# Fitting a minibinder to a MOSC domain-containing protein

How does a small protein grip a surface where oily side chains sit among amides and charges? It has to cover the hydrophobic groups while offering a partner to each polar group it takes away from water. That was the problem posed by this site on a MOSC domain-containing protein from Alphaproteobacteria.

Here is the target: MPIIEAINITSKSDQETFYVKQAYLEKNKGIVNDRYYGNFKTKKEQVTLIDIEEIDSFNSSIGADIDHKDFRRNIIISGLKICEMIGERIKINDSILKIHEICQPCNYLQKKLNSPNLVKKLINKSGVRAEILSSGYIEVGSKIIKIK

And here is the starting binder, 94 residues long: MKNSPIPLKEVEPPAEGTSQYEAEVESSQGKFKANIIVVKKPKILSILVVDKKGKVANFLLLKKVDDEVEIVDKVGDVDIKLLKELVDEWAKEN

Predicted starting complex, target first:
């Protein structure tokens, strides 16, 4: 059963993210008090998601133990290959998200790893950008439902 | 927030139906900066408090339903006395 494993946010792009247990996703705006709330370039970039299996596989493949939040994707999920769901929608409680595009590995990870060859292993695997179509609270442990 | 216990600097709201404020707050542990977001529908208050380095000291997410205030999430345990006063004023005004 797909679920939310963790949630992380930050108020500024140059700061570390921190874990929260719950968040409010607001239609067409983002996560309240996250760095992109009301401050995104396109509707595709309101919230980010990554599956924990990709994080764990990457850590294992390079012998690392990078904290899940340091991948800097807001919603860390399990039980779905979210990068294979471009154009599809998911429901979490009252919130509906449309998956728009792959979110490629960021400069933060590249600096942390100091190796461009290692970051290449995350190409097309480092999560997605999504649009919030309906507002709602989410929490760690919330079930995720695929909808068409 | 008309009756804030501390000086609030209102900034450009992040979205329609919201208000955003910045404030400096103090505790026995030093000076912090607060980012305060008020959402009108549903009634939500979110306060994020960081130190000079940007490290999170407190995060609050509150909702108000039928005059009842509920803490949806709370992170951090730095004792910032004026946060309670801000919450109380928000609850009275909304």
């Amino acid at each position: 059963m797909p679920i939310i494993e963790a949630i992380n946010i930050t108020s500024k792009s140059d700061q570390e993210t921190f874990y929260v247990k719950q968040a409010y996703l607001e239609k067409n705006k983002g996560i309240v008090n996250d760095r992109y709330y009301g401050n995104f370039k396109t509707k595709k970039e309101q919230v980010t998601l990554i599956d924990i299996e990709e994080i764990d596989s990457f850590n294992s493949s390079i012998g690392a133990d990078i904290d899940h939040k340091d991948f800097r994707r807001n919603i860390i999920i399990s039980g779905l290959k979210i990068c294979e769901m471009i154009g599809e929608r998911i429901k979490i409680n009252d919130s509906i998200l449309k998956i728009h595009e792959i979110c490629q590995p960021c400069n933060y990870l590249q600096k942390k790893l100091n190796s461009p060859n290692l970051v290449k292993k995350l190409i097309n695997k480092s999560g997605v950008r999504a649009e919030i179509l309906s507002s709602g609270y989410i929490e760690v442990g919330s079930k995720i439902i695929k909808i068409k | 927030m008309k009756n804030s216990p501390i000086p609030l600097k209102e900034v450009e709201p992040p979205a329609e139906g919201t208000s955003q404020y910045e404030a400096e707050v103090e505790s026995s542990q030093g000076k912090f900066k607060a980012n305060i977001i008020v959402v009108k529908k549903p009634k939500i208050l979110s306060i994020l408090v960081v130190d000079k380095k940007g490290k999170v000291a407190n995060f609050l997410l509150l909702k108000k339903v039928d005059d009842e205030v509920e803490i949806v999430d709370k992170v951090g345990d730095v004792d910032i006395k004026l946060l309670k006063e801000l919450v109380d004023e928000w609850a009275k005004e909304n």

Every structure and effect here was computed from models of the interface, and none was measured. Each step altered the best design so far, the current lead, and was judged against it.

## The edge near the target's Ala23 and Tyr24

We began with Leu61Lys, in the binder's fourth strand, where leucine rested against the target's Ala23. The predicted effect was strongly negative. The variant could not be placed reliably on the target, probably because a charge was costly in a spot suited to hydrocarbon.

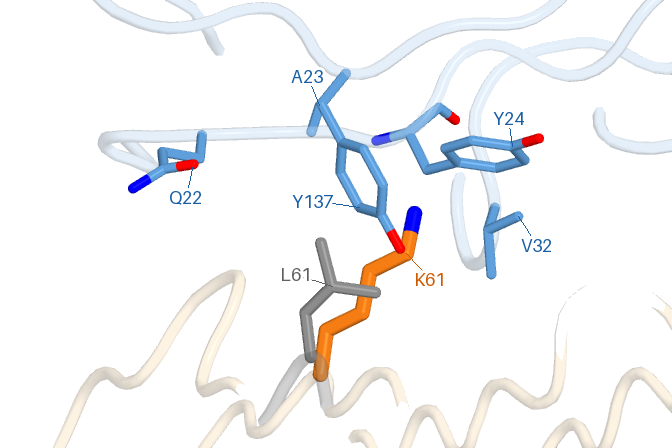
Leu61Lys overlaid on the earlier pose near target Ala23 and Tyr24, with the old side chain gray, the new one orange and target residues blue. Each close-up shows one of several predicted models, with close polar atoms joined by dashes; a bond that most other predictions lack is treated as absent in the text.

Next came Pro42Glu, at a loop proline that leaned on the target's Tyr24. The predicted effect was essentially neutral, and the starting design remained the current lead. Glutamate lay against the same tyrosine, suggesting that this contact did not require proline's ring.

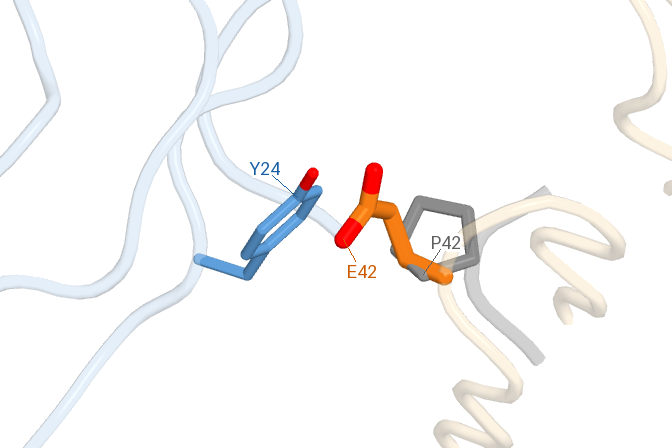
Pro42Glu beside the target's Tyr24.

## The loop facing the target's Lys29

Ala15Glu changed a loop alanine that touched the target's Lys29. Here the predicted effect was positive, and the variant became the current lead.

You might expect a salt bridge, but the glutamate only grazed Lys29, and binder Glu16 lost its backbone hydrogen bond to that lysine. Elsewhere, binder Thr18 gained a hydrogen bond to target Glu26, while binder Gly54 and Lys55 made backbone hydrogen bonds to target Ser11 and Gln15, respectively. The benefit may have come from a small resettling of the interface.

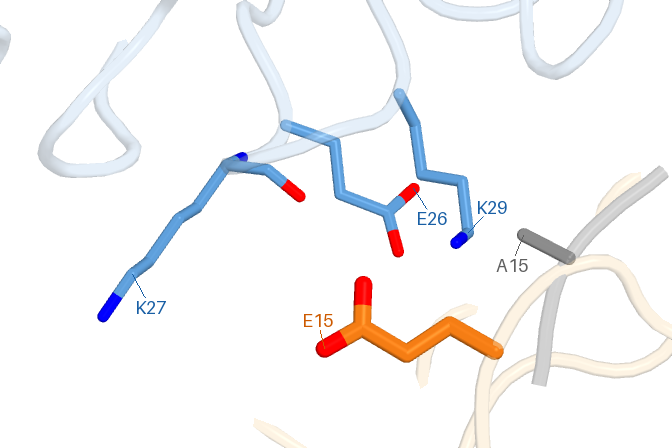
Ala15Glu with target Glu26, Lys27 and Lys29.

## The central strands and their flanks

In the third strand, Leu48Ile replaced a leucine lying against the target's Ser11, Phe18 and Asn33. The predicted effect was large and positive, so isoleucine joined Glu15 in the current lead.

Isoleucine touched the same residues. Farther away, binder Glu16 recovered its bond to target Lys29, and binder Thr18 traded its Glu26 bond for bonds to target Lys29 and Tyr37. Binder Ile37 and Ile44 lost touch with target Tyr37 and Tyr137, respectively. Isoleucine branches next to the backbone and favors strands, so it may have steadied the sheet or fitted this surface more closely.

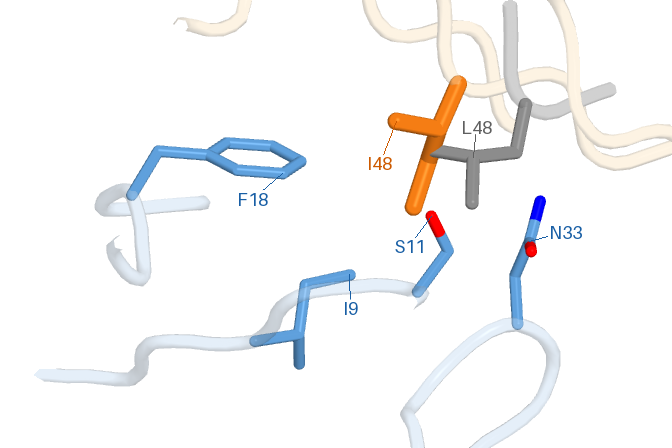
Leu48Ile among target Ile9, Ser11, Phe18 and Asn33.

The next step paired Val39Ala with Asp73Asn. The second-strand valine touched target Val32, while the fifth-strand aspartate lay against target Lys21 and hydrogen-bonded to the backbone of Lys21 and Gln22. Together they had a strongly negative predicted effect, with no dependable bound arrangement. Alanine offers less hydrophobic surface, and asparagine generally accepts hydrogen bonds more weakly than aspartate, so either could have been responsible.

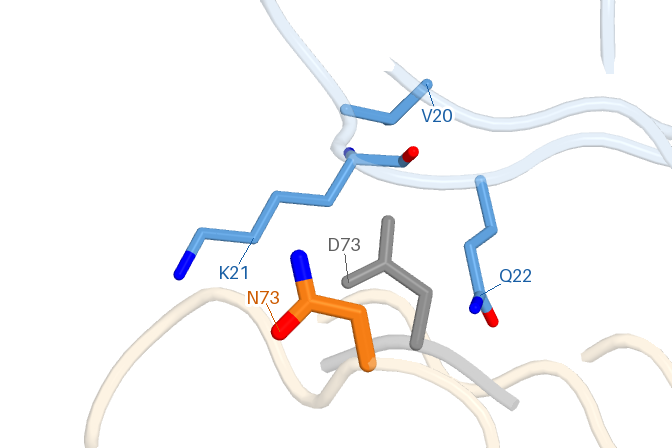
Asp73Asn alongside target Val20, Lys21 and Gln22.

Thr18Lys and Pro42Tyr also came together. The first-strand threonine bonded to target Lys29 and Tyr37 and rested on that tyrosine; the proline still met target Tyr24. The predicted effect was negative by a wide margin.

Lys18 stayed against Tyr37 without threonine's hydrogen bonds, and Tyr42 reached target Tyr24 and Glu26. Binder Glu15 gained a salt bridge to target Lys29 as binder Glu16 lost its backbone bond there. The lost bonds plausibly outweighed the gains, though neither change was tested alone.

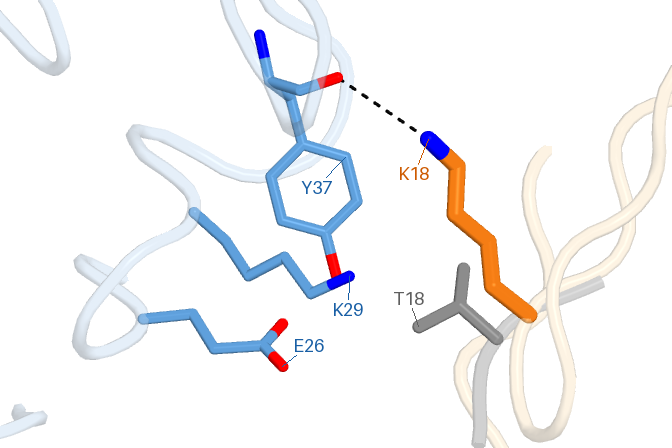
Thr18Lys near target Glu26, Lys29 and Tyr37.

Then Ile48Ala was combined with Lys63Met. The isoleucine covered target Ser11, Phe18 and Asn33, and the fourth-strand lysine lay along target Tyr137. A large negative predicted effect followed, and the binder's placement became uncertain. Alanine may have left a hollow at the center, but a contribution from methionine could not be excluded.

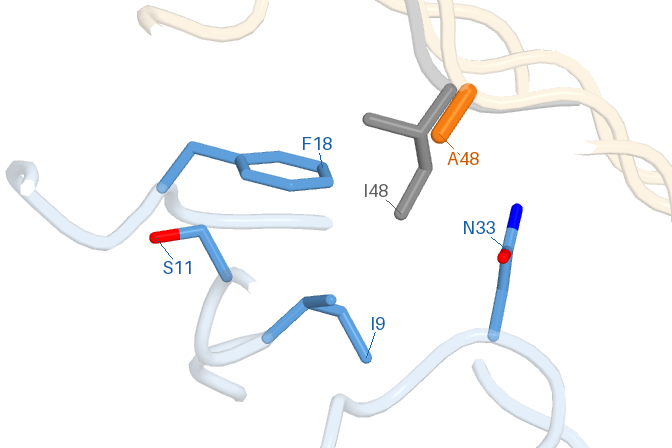
Ile48Ala facing target Ile9, Ser11, Phe18 and Asn33.

## Around the target's Val32, Asn33 and Phe18

Asn35His altered a second-strand asparagine that touched target Ser11 and held target Asn33 through both backbone and side-chain hydrogen bonds. Its predicted effect was strongly negative. Histidine kept the backbone bond and the Ser11 contact and also reached target Lys12, while binder Ile37 regained target Tyr37. But the side-chain bond to Asn33 was gone, and extra contact apparently could not replace it.

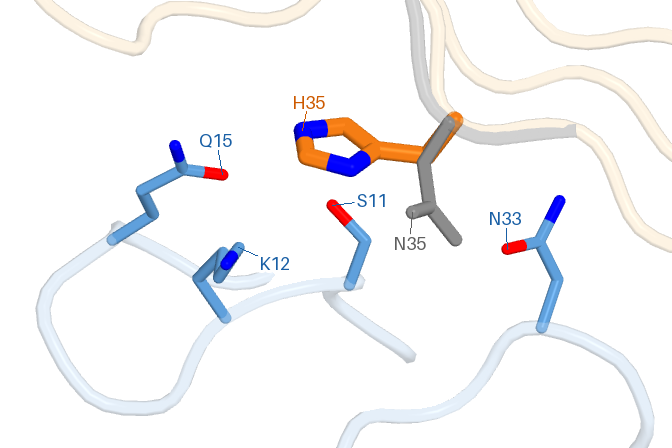
Asn35His with target Ser11, Lys12, Gln15 and Asn33.

Along the same strand, Val39Arg replaced the valine resting on target Val32. This change carried a large negative predicted effect. Arginine did form a salt bridge with target Glu26, but it left Val32, and target Tyr37 now packed against binder Ile37 instead of Thr18. The ion pair was probably poor compensation for a compact hydrophobic contact.

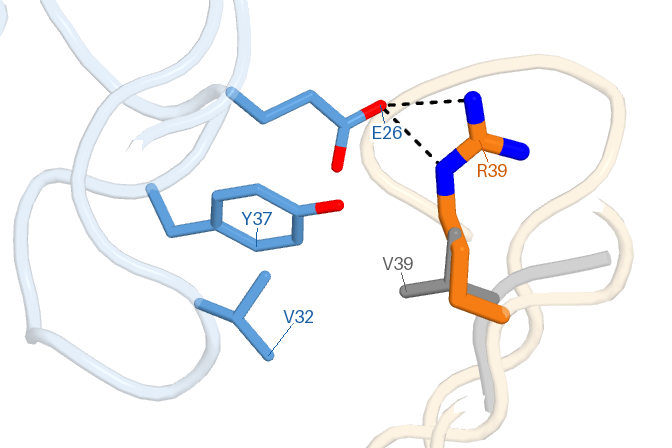
Val39Arg near target Glu26, Val32 and Tyr37.

Ser46Met changed a third-strand serine that nestled against target Asn33, bonding to it through backbone and side chain. The predicted effect was sharply negative, and no convincing complex emerged. Methionine is larger and has no hydroxyl, so crowding, a lost hydrogen bond or both could explain it.

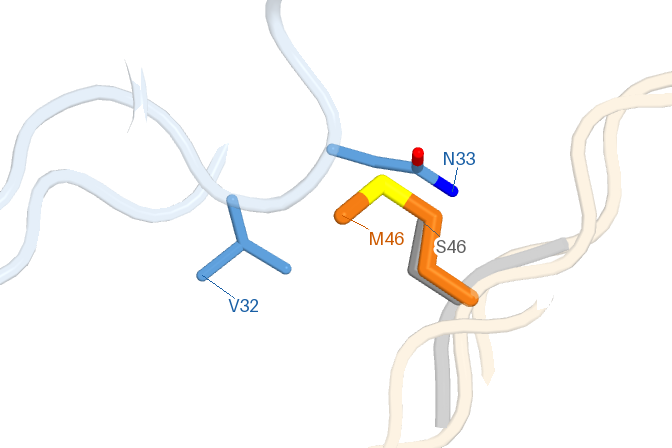
Ser46Met overlaid on the earlier pose beside target Val32 and Asn33.

In the fourth strand, Phe59Leu replaced a ring that spanned the target's Ile9, Phe18 and Val20. The step had a strongly negative predicted effect, leaving the binding geometry unresolved. Leucine is hydrophobic too, so this patch seemed to need the reach or flat face of phenylalanine.

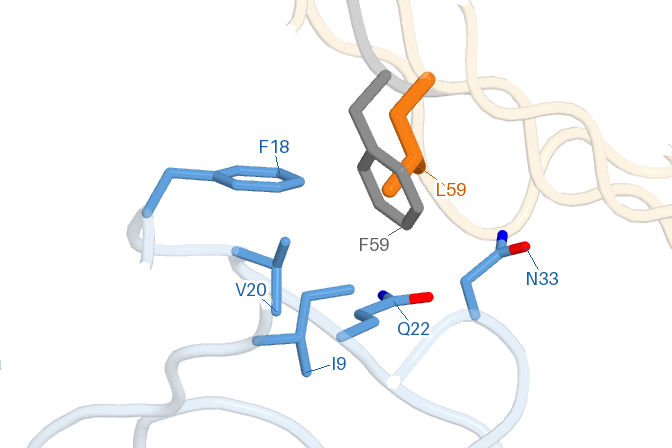
Phe59Leu with target Ile9, Phe18 and Val20.

Ser46Ala returned to the serine bonded to target Asn33, this time removing only its hydroxyl. The predicted effect was heavily negative, with no trustworthy placement. Alanine could hardly have crowded the site, so the missing hydroxyl was the simplest explanation covering both it and methionine.

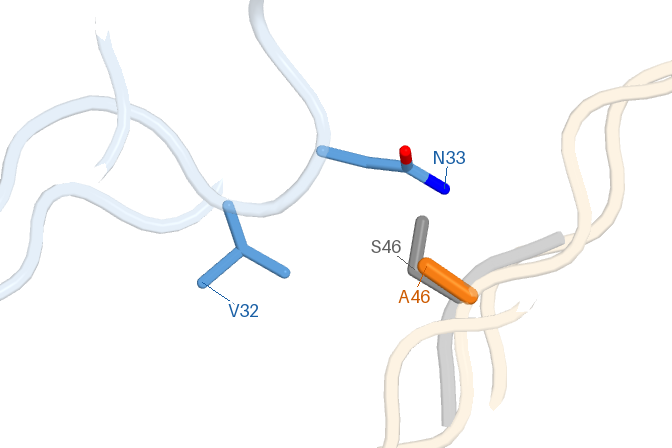
Ser46Ala overlaid on the earlier pose next to target Val32 and Asn33.

Asn35Phe revisited the asparagine that touched target Ser11 and bonded to Asn33. Its predicted effect, too, was large and negative. Like histidine, phenylalanine contacted target Ser11 and Lys12 and kept only the backbone bond to Asn33. Binder Ile37 regained target Tyr37, but the bonds from binder Glu16 to target Lys29 and from binder Thr18 to Tyr37 disappeared. Both rings pointed to the same inference: the small amide's hydrogen bond mattered more than added surface.

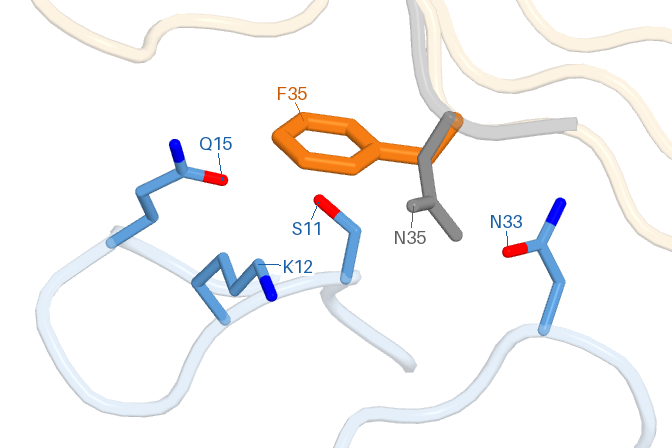
Asn35Phe among target Ser11, Lys12, Gln15 and Asn33.

Now consider Ile48Leu together with Val56Glu. The isoleucine met target Ser11, Phe18 and Asn33, and the loop valine also touched Phe18. The predicted effect was negative.

Leu48 now contacted target Thr10 and Ser11, Glu56 scarcely reached Phe18, and binder Phe59 lost that ring. Binder Val50 and Ala57 picked it up instead, and binder Lys55 formed a salt bridge with target Glu16. Undoing the earlier gain at position 48 probably hurt, with the new contacts perhaps softening the loss; glutamate's own share stayed unclear.

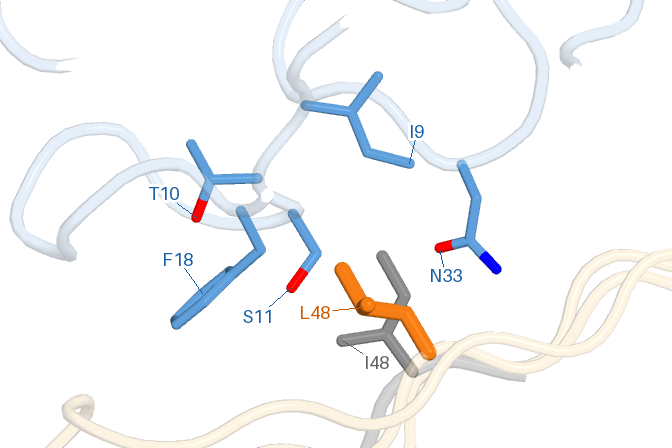
Ile48Leu beside target Thr10, Ser11, Phe18 and Asn33.

Ile48Gln and Lys63Ile changed that same central isoleucine and the lysine on target Tyr137. The pair's predicted effect was strongly negative, and the model settled on no reliable complex. Burying a polar amide beside target Phe18 may have been costly, although the change at position 63 could also have mattered.

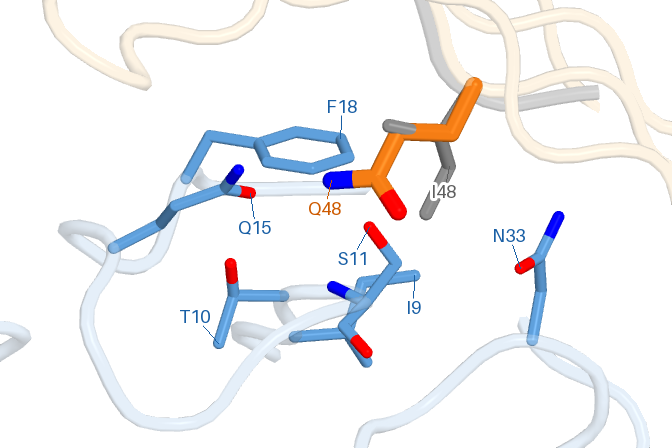
Ile48Gln overlaid on the earlier pose near target Ser11, Phe18 and Asn33.

## Beside the target's Tyr37 and Gly38

Pro14Tyr came with Ile37Val. In the current lead, the loop proline touched target Gly38, and the second-strand isoleucine lay on target Val32 and Asn33. The predicted effect was positive, and both changes were kept.

Tyr14 only brushed Gly38, whereas Val37 held the old contacts and added target Tyr37. The smaller side chain may have let the surfaces settle together, but neither change could be credited separately.

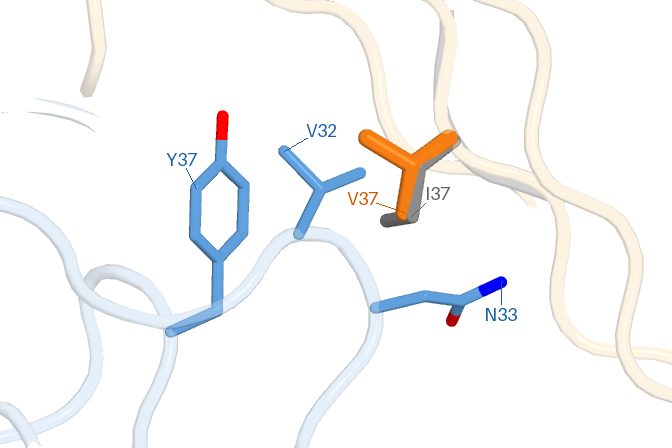
Ile37Val with target Val32, Asn33 and Tyr37.

## The interface as a whole

That variant was the best overall. It carried Pro14Tyr, Ala15Glu, Ile37Val and Leu48Ile, whose combined predicted effect relative to the start was strongly positive.

Here is its sequence: MKNSPIPLKEVEPYEEGTSQYEAEVESSQGKFKANIVVVKKPKILSIIVVDKKGKVANFLLLKKVDDEVEIVDKVGDVDIKLLKELVDEWAKEN

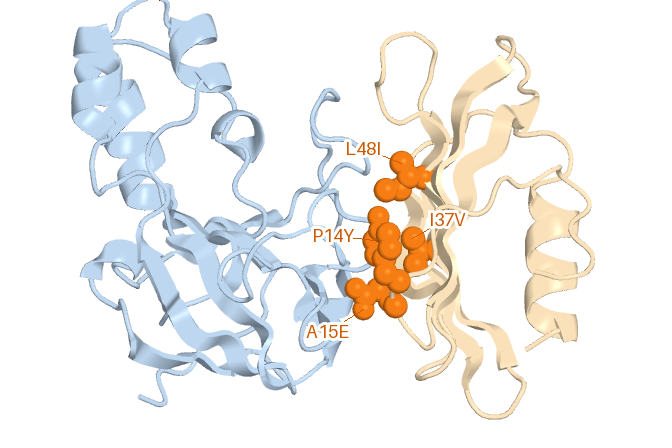
The final complex, with the target pale blue, the binder pale orange and side chains that differ from the start as orange spheres.

So what did this target want? At the center, the predictions favored small polar partners for target Asn33: an amide at binder position 35 and a hydroxyl at 46. Beside them they favored closely fitted hydrophobic groups, with binder Ile48 and Phe59 over target Phe18, binder Leu61 on target Ala23, and compact valines at 37 and 39 against target Val32.

Around the rim, the best model kept hydrogen bonds from the binder's Glu16 backbone and Thr18 to target Lys29, from Thr18 to target Tyr37, and from binder Asp73 to the target backbone. Glutamate was favored at binder position 15 and tolerated at 42.

The predictions argued against long, positively charged side chains at 39 or 61, rings at 35, losing the hydroxyl at 46, and trading the ring at 59 for leucine. They favored keeping the polar center intact and adjusting the shapes around it.